# Shaping a minibinder against tRNA pseudouridine synthase C

The target is bacterial tRNA pseudouridine synthase C, an enzyme that converts uridine to pseudouridine in transfer RNA. The binding site spans one helix and several loops rich in charged residues.

The target sequence, which may represent a single domain, is: MFKDYKLEILFQDDYIVAINKPSGLLVHRSMIDPSEIYFAVNILRDQIGKYVYPVHRIDKPTSGVLLFALDSQSAKILSEQFLANQIEKRYLAVVRGYTQPQGVIDYPLSRKLDKIADCDASQNKEPQEAISTYTRLATVEVPYEVGKYAQTRYSLVEVVPKTGRKHQIRRHMKHLSHHLVGDTKYGRGEHNKFIREQYDCHRMLLHSYSLSIFHPYDNNRLTFKAPLDESFKSIFTSFGWEELMQTIGLN

The starting binder, 65 residues long, is: MIVTKKILKKLLKAIKESGDEFLLKLFLYWYDWEEDGDYSEVFDAIIIVSGDEFKEIKKEVEENE

The two are predicted to dock like this:
Amino acid sequence: MFKDYKLEILFQDDYIVAINKPSGLLVHRSMIDPSEIYFAVNILRDQIGKYVYPVHRIDKPTSGVLLFALDSQSAKILSEQFLANQIEKRYLAVVRGYTQPQGVIDYPLSRKLDKIADCDASQNKEPQEAISTYTRLATVEVPYEVGKYAQTRYSLVEVVPKTGRKHQIRRHMKHLSHHLVGDTKYGRGEHNKFIREQYDCHRMLLHSYSLSIFHPYDNNRLTFKAPLDESFKSIFTSFGWEELMQTIGLN
Amino acid sequence: MIVTKKILKKLLKAIKESGDEFLLKLFLYWYDWEEDGDYSEVFDAIIIVSGDEFKEIKKEVEENE
């Protein structure tokens, strides 16, 4: 419920606004969730008294840095950067199991059926290029049985997507069999239930903690960083990762 | 504002006829995010960066409200 919610503004000038989007908030109206009347665009518009223009998306359950333009020209310039892969994005994720220390996920991702391009159906069925890199920052083994294992393992990973496909990180981590904790679409239900019940965490553990752009007016490089929310921080504490949180500047 | 599949097909056709590769990439990026039955996000993304280029299609959307 996002009634009367106030967005955390990370940066604002005459051209752009960056926010820390909370987990569970839609960016834009969605017909899949027709009962949702709150989304980042309308809350931000009402909060700052200006129309805002999305230039990229993150998923409803994902938290972190979300950037908007405040005019059409800025929206165009920023959209060009996102499409040219000139944007550096860094996410933190908690995943099931111990990943490799680092890796590249070069795994094309399929689209939903293309209802608009019936005459070009063959082109629209091919998976699209999708590349992510990751680095494992920490691991934990907890003394609880989930599924068939007597003790349960999780990794904290930094994920850097090089492309921006729908649900890319979630699908890439599923491809590795290191499913995101709290992901109700691509994750593992038994792990999600365990984390809810044992650690009182009810969100997907994926956070866009850093986004770097070139400013649309002066072309200076800007980096926006978003802190973790209390439930994600509580997971860091419960898993013994407090020192790491301070080291990477998430508080 | 309601953006039908027919309207979105008209927009895509106009983008292809314009030869604007940036607008085509932008359309396909936002279309990948589309959920069935709501094309407004794709439409808005294109209209905001294109100015008056597609004003006839924009007018058709406004008449459907």

The binder's first helix lies against target I116. Its second runs from target L83 past the P54 to R57 stretch and toward K166. A loop then passes target M31 and I32, and the third helix reaches target H28, Y53 and K76.

All structures and outcomes here come from computation, not from measurement. Each candidate alters the reference, meaning the best binder so far, and is compared with it.

## The central helix and its flanks

The first candidate changes W to E at position 30, where the indole ring rests on target P54, V55, H56 and R57. It comes out far behind in the prediction, and the binder cannot be placed reliably. A small charged side chain probably cannot replace the ring's broad surface, even with an arginine nearby.

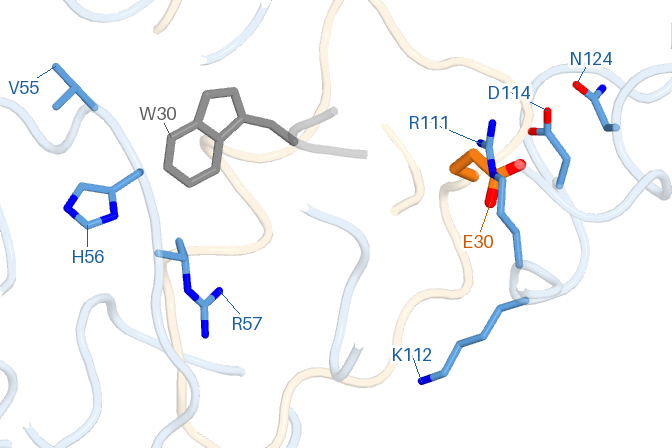
W to E at position 30, laid onto the earlier pose near target V55, H56 and R57, with the old side chain gray, the new one orange and target residues blue. Only one of the repeated predictions is pictured each time, with dashes for its possible hydrogen bonds; the description keeps to bonds found in a majority of the models.

The next changes are D to M at position 32, E to L at position 35 and I to L at position 48. Binder D32 hydrogen-bonds to the backbone of target K166, E35 forms a salt bridge with that lysine, and I48 meets target Y53 and S72. The set is predicted to be harmful. M32 now touches target R111 and Q123, L35 touches K112 and D114, and L48 keeps only Y53. Losing both polar links to K166 is a plausible cause.

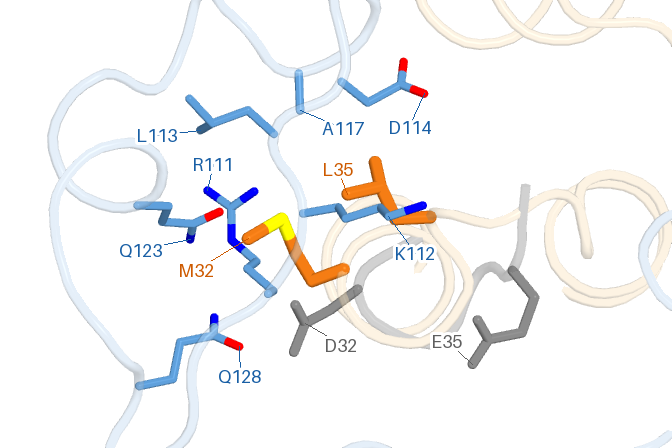
E to L at position 35 and D to M at position 32 near target R111, K112, D114 and Q123, with the old binder laid onto the new pose.

Another candidate combines Y to S at position 31, S to T at position 40 and V to M at position 49. Binder Y31 contacts target D114 and I116, S40 grazes H28 and R29, and V49 rests on A75 and K76. It falls behind in the prediction. T40 settles against target H28 and M49 keeps the valine's partners, but S31 makes no lasting contact, which suggests that the missing ring matters.

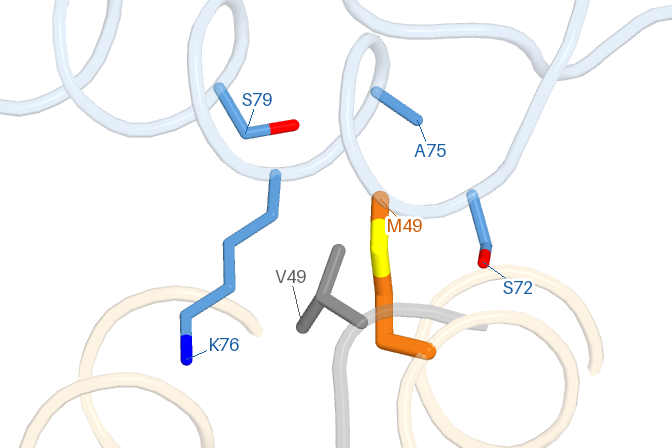
V to M at position 49, beside target A75 and K76.

## The outer helices

Three changes come together: M to K at position 1, K to E at position 5 and D to T at position 44. Binder K5 leans on target I116, while M1 and D44 only brush target R29 and H28, respectively. The combination is predicted to be harmful. No dependable bound arrangement emerges, so contacts cannot show which change is responsible.

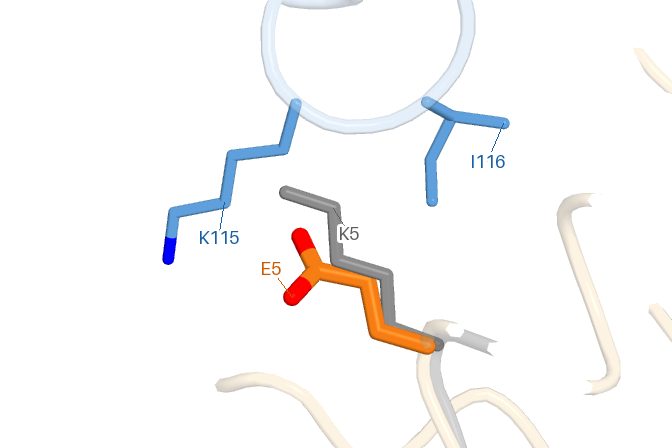
K to E at position 5, beside target K115 and I116.

The following candidate carries K to E at position 9, D to E at position 38 and V to R at position 49. Binder K9 touches target I116 and pairs with D118, D38 meets target M31, and V49 meets target A75 and K76. It comes out behind in the prediction, with its placement uncertain. Reversing a charge opposite target D118 could contribute, as could either other change.

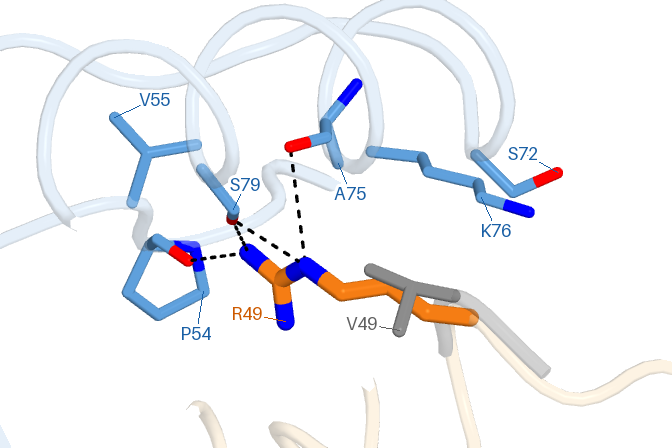
V to R at position 49, near target S72, A75 and K76.

A single change, K to H at position 5, alters a side chain lying on target I116. It is predicted to be harmless, leaving the result about level, and the starting design remains the reference. H5 touches target K115 and I116, while binder D32 loses its hydrogen bond to K166. Lysine itself seems dispensable here.

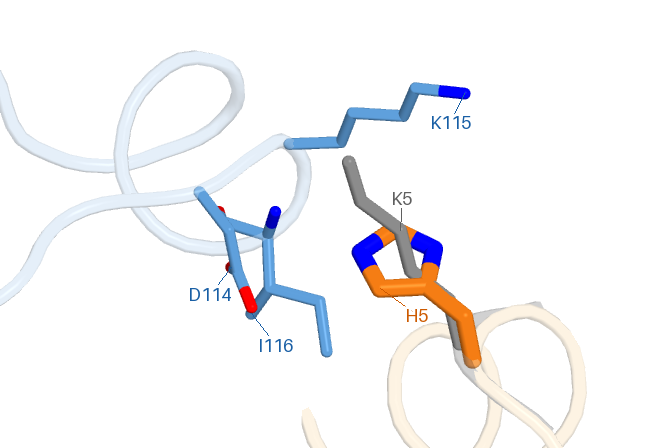
K to H at position 5, next to target K115 and I116.

## The aromatic pair on the central helix

Next come Y to F at position 31, E to A at position 34 and V to L at position 49. Binder Y31 lies on target D114 and I116 and hydrogen-bonds to the former, E34 skims K112 and K166, and V49 touches A75 and K76. This candidate comes out ahead in the prediction and becomes the reference.

F31 gives up the hydrogen bond but keeps both neighbours and adds target R111. A34 stays peripheral, L49 shifts to target S72, and binder D38 gains hydrogen bonds to target S30 and the M31 backbone. The ring at position 31 may matter more than its hydroxyl, although no single change can take the credit.

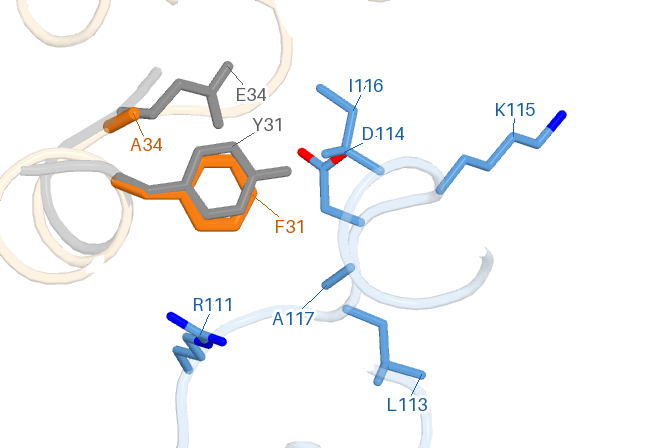
Y to F at position 31 and E to A at position 34, with target R111, D114 and I116.

On this background, a candidate makes W to L at position 30, F to Y at position 31 and S to T at position 40. Binder W30 covers target P54 through R57, F31 meets R111, D114 and I116, and S40 hardly reaches H28 and R29. The changes are predicted to be harmful. Y31 regains its bond to target D114 and T40 remains marginal, but L30 finds no steady partner. As with glutamate earlier, the likely problem is the loss of tryptophan's reach and area.

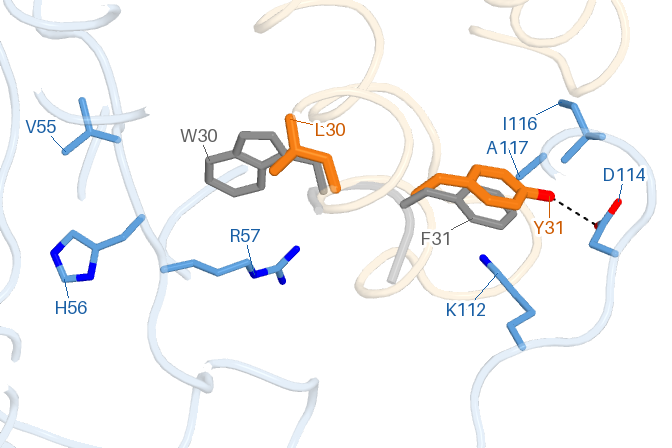
F to Y at position 31 and W to L at position 30, with target H56, R57, D114 and I116.

## Acidic side chains against the target's loops

Changing D to A at position 44 removes a carboxylate that, in the current reference, hydrogen-bonds to target H28. The candidate comes out behind in the prediction. A44 makes no stable contact, and binder D38 loses its bond to target S30. Binder E41 picks up a hydrogen bond to H28, apparently without making up the loss.

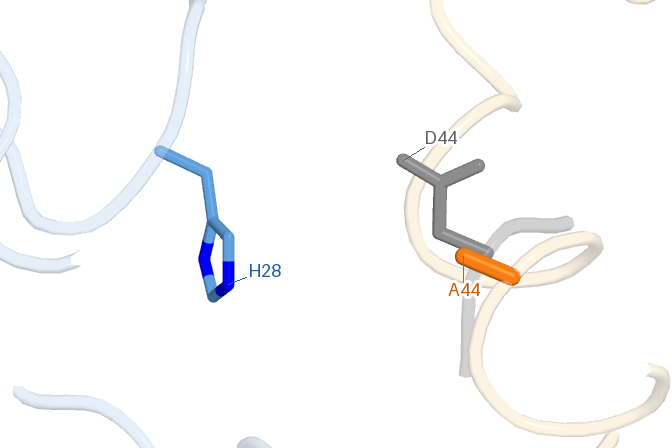
D to A at position 44, opposite target H28.

The change D to M at position 38 replaces the residue that hydrogen-bonds to target S30 and the M31 backbone and also touches I32. It is predicted to be harmful. M38 merely rests on S30, suggesting that hydrophobic contact is a poor substitute for polar bonds to this loop.

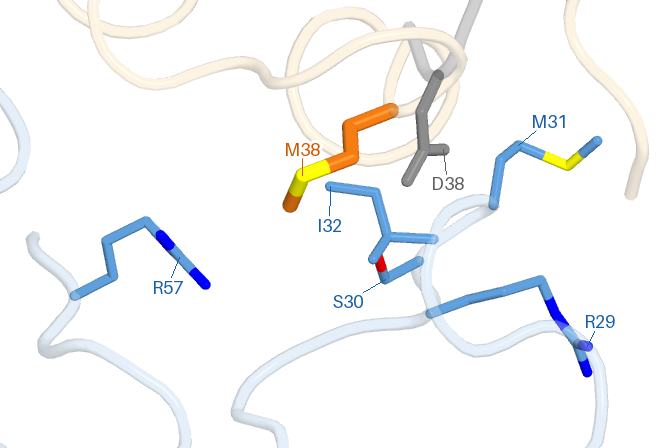
D to M at position 38, beside target S30, M31 and I32.

With D to E at position 32, the acid bonded to the backbone of target K166 grows by one methylene group. The change is predicted to be helpful and is carried into the reference. E32 keeps the hydrogen bond and also lies against target R165 and K166. The extra length probably adds packing without sacrificing the polar link.

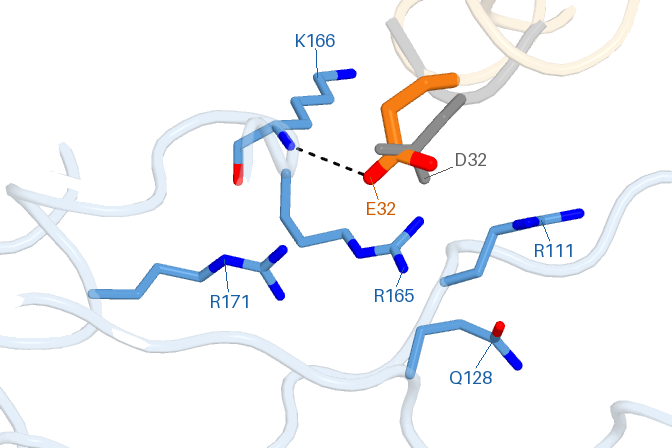
D to E at position 32, near target R111, R165 and K166.

The change D to N at position 38 puts an amide in place of the acid that bonds to target S30 and M31. This candidate lands far behind in the prediction. N38 retains the S30 bond but loses the M31 backbone bond and the I32 contact. Since the two side chains are similar in size, the loop seems to prefer a carboxylate, whose oxygens can both accept hydrogen bonds.

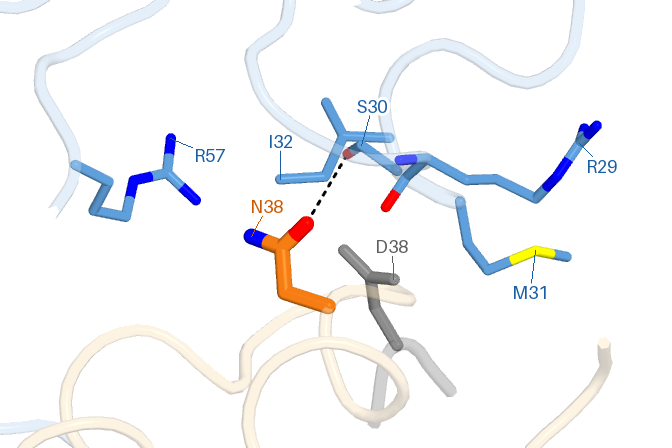
D to N at position 38, beside target S30, M31 and I32.

Another candidate joins K to I at position 9, E to D at position 32 and D to F at position 38. The old residues contact target I116, the R165 and K166 pair, and S30 through I32, respectively. Together the changes are predicted to be very harmful, and no trustworthy pose results. Undoing the helpful extension and removing the carboxylate at position 38 probably both contribute.

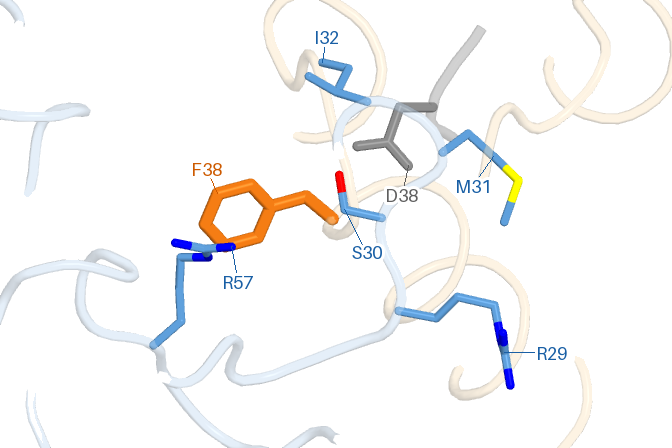
D to F at position 38, laid onto the earlier pose near target S30, M31 and I32.

The next set is D to E at position 38, E to Y at position 41 and L to I at position 49. Binder D38 holds the target's S30 loop, E41 touches H28 and forms a salt bridge with R57, and L49 touches S72. The candidate comes out far behind in the prediction. E38 keeps target S30 and pairs with R57 but loses the M31 bond. Y41 lies on target H28, P54 and R57, I49 moves to A75 and K76, and binder E32 loses its bond to K166. Charge alone may not suffice at position 38, though the accompanying changes cloud that inference.

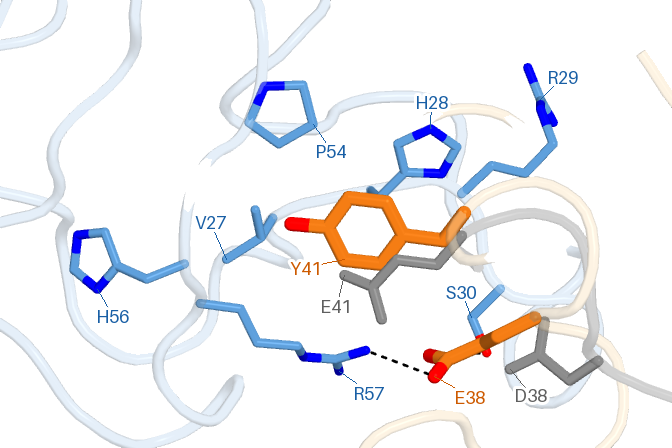
D to E at position 38 and E to Y at position 41, with target H28, S30, P54 and R57.

## Packing around the rim

The change L to Y at position 8 enlarges a first-helix side chain that touches target I116. It is predicted to be very harmful. Y8 still touches I116, while binder D38 loses its bond to target S30 and its contact with I32. The local contacts do not explain so large an effect; the ring may disturb how the binder's helices fit together.

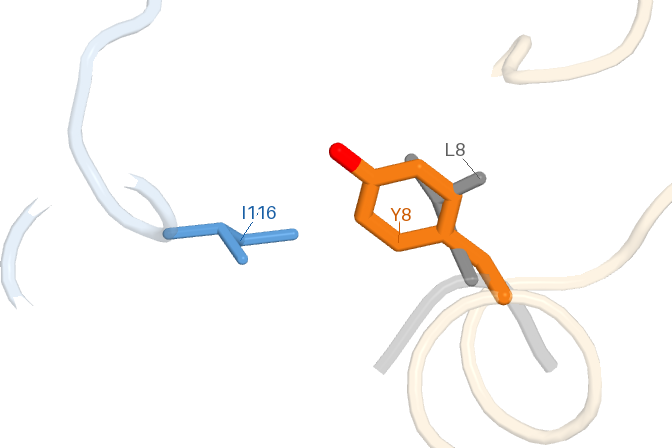
L to Y at position 8, beside target I116.

A further candidate combines W to Q at position 33, I to V at position 48 and E to K at position 53. Binder W33 lies on target R57 and K166, I48 lies on target Y51 and Y53, and binder E53 has no regular target partner. It comes out ahead in the prediction, and all three changes enter the reference.

Q33 meets target R57 and G164, V48 keeps both tyrosines, and K53 still lacks a steady contact. Binder E35 gains a hydrogen bond to target H167, though it also approaches the like-charged D59. Binder D36 takes over its salt bridge to target K166, and E32 lets go of that lysine. The smaller residue at position 33 may allow this rearrangement, but its effect is not isolated.

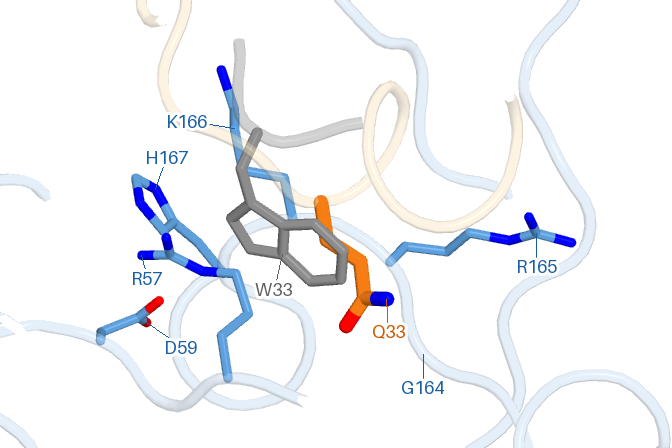
W to Q at position 33, among target R57, G164, K166 and H167.

Now consider K to Y at position 5, F to E at position 22 and Y to I at position 29. Binder K5 touches target I116, F22 sits on K76, S79, E80 and L83, and Y29 covers F82 and L83. The prediction puts this candidate far behind. Y5 touches target K115 and I116, I29 keeps only L83, and E22 has no lasting contact. Replacing a well-seated ring with an acid near target E80 is a likely cause.

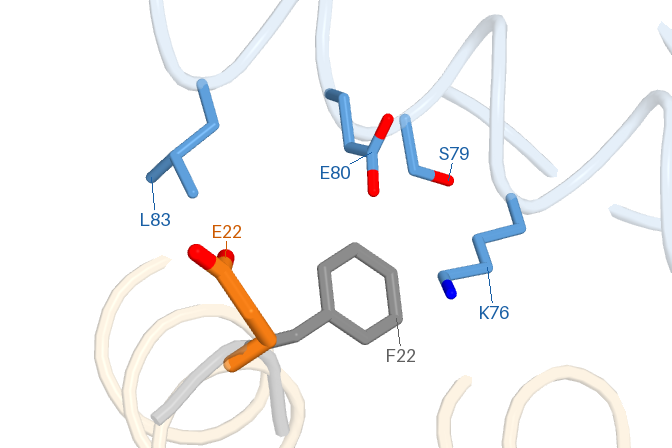
F to E at position 22, facing target K76, S79, E80 and L83.

Another combination is I to M at position 2, L to V at position 8 and K to V at position 25. In this reference, binder I2 and L8 only graze target M31 and I116, respectively, while K25 rests on L83. The set is predicted to be strongly harmful. All three keep their neighbours, V8 more firmly, and binder F22 loses target S79. These contacts explain little, although valine's low helix propensity could play a part.

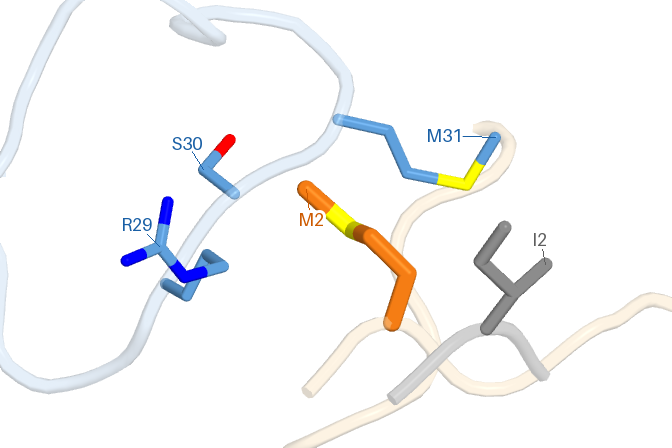
I to M at position 2, near target R29, S30 and M31.

## The whole interface

The best design overall is the candidate that introduces Q33, V48 and K53, and it also inherits F31, E32, A34 and L49. It comes out far ahead of the starting design in the prediction, with a confidently modelled interface.

Its sequence is: MIVTKKILKKLLKAIKESGDEFLLKLFLYWFEQAEDGDYSEVFDAIIVLSGDKFKEIKKEVEENE

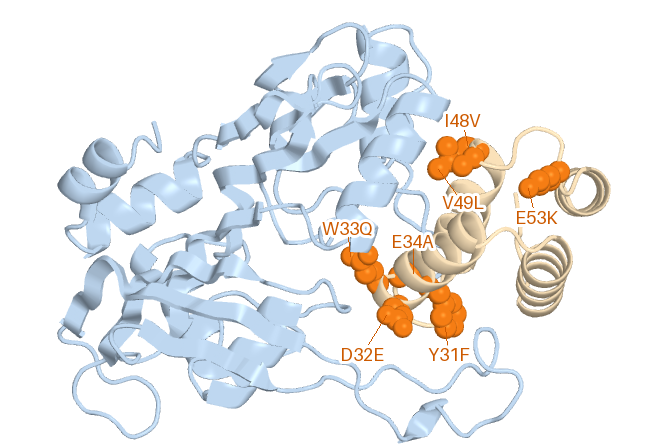
The final complex, with the target pale blue, the binder pale orange and the side chains that differ from the start shown as orange spheres.

The predictions favor a binder with aromatic anchors along its central helix: W30 on target P54 through R57, F31 on target R111 and I116, and F22 and Y29 on the target helix around L83. The evidence is most direct for W30, since the others change only in combinations.

Around these anchors, the predictions favor well-placed acids. Aspartate at position 38 bonds to target S30 and M31, and aspartate at position 44 bonds to target H28. Binder E35 and E41 pair with target R57, and binder D36 pairs with target K166. Glutamate is preferred to aspartate at position 32, while glutamine at 33 and aliphatic side chains at 48 and 49 belong to the most favored combination.

The changes to avoid, by the same predictions, are shrinking W30, replacing D38 even with a close relative, stripping the acid from position 44 and putting tyrosine at position 8. More tentatively, they also disfavor an acid at position 22 and valines at helical positions 8 and 25.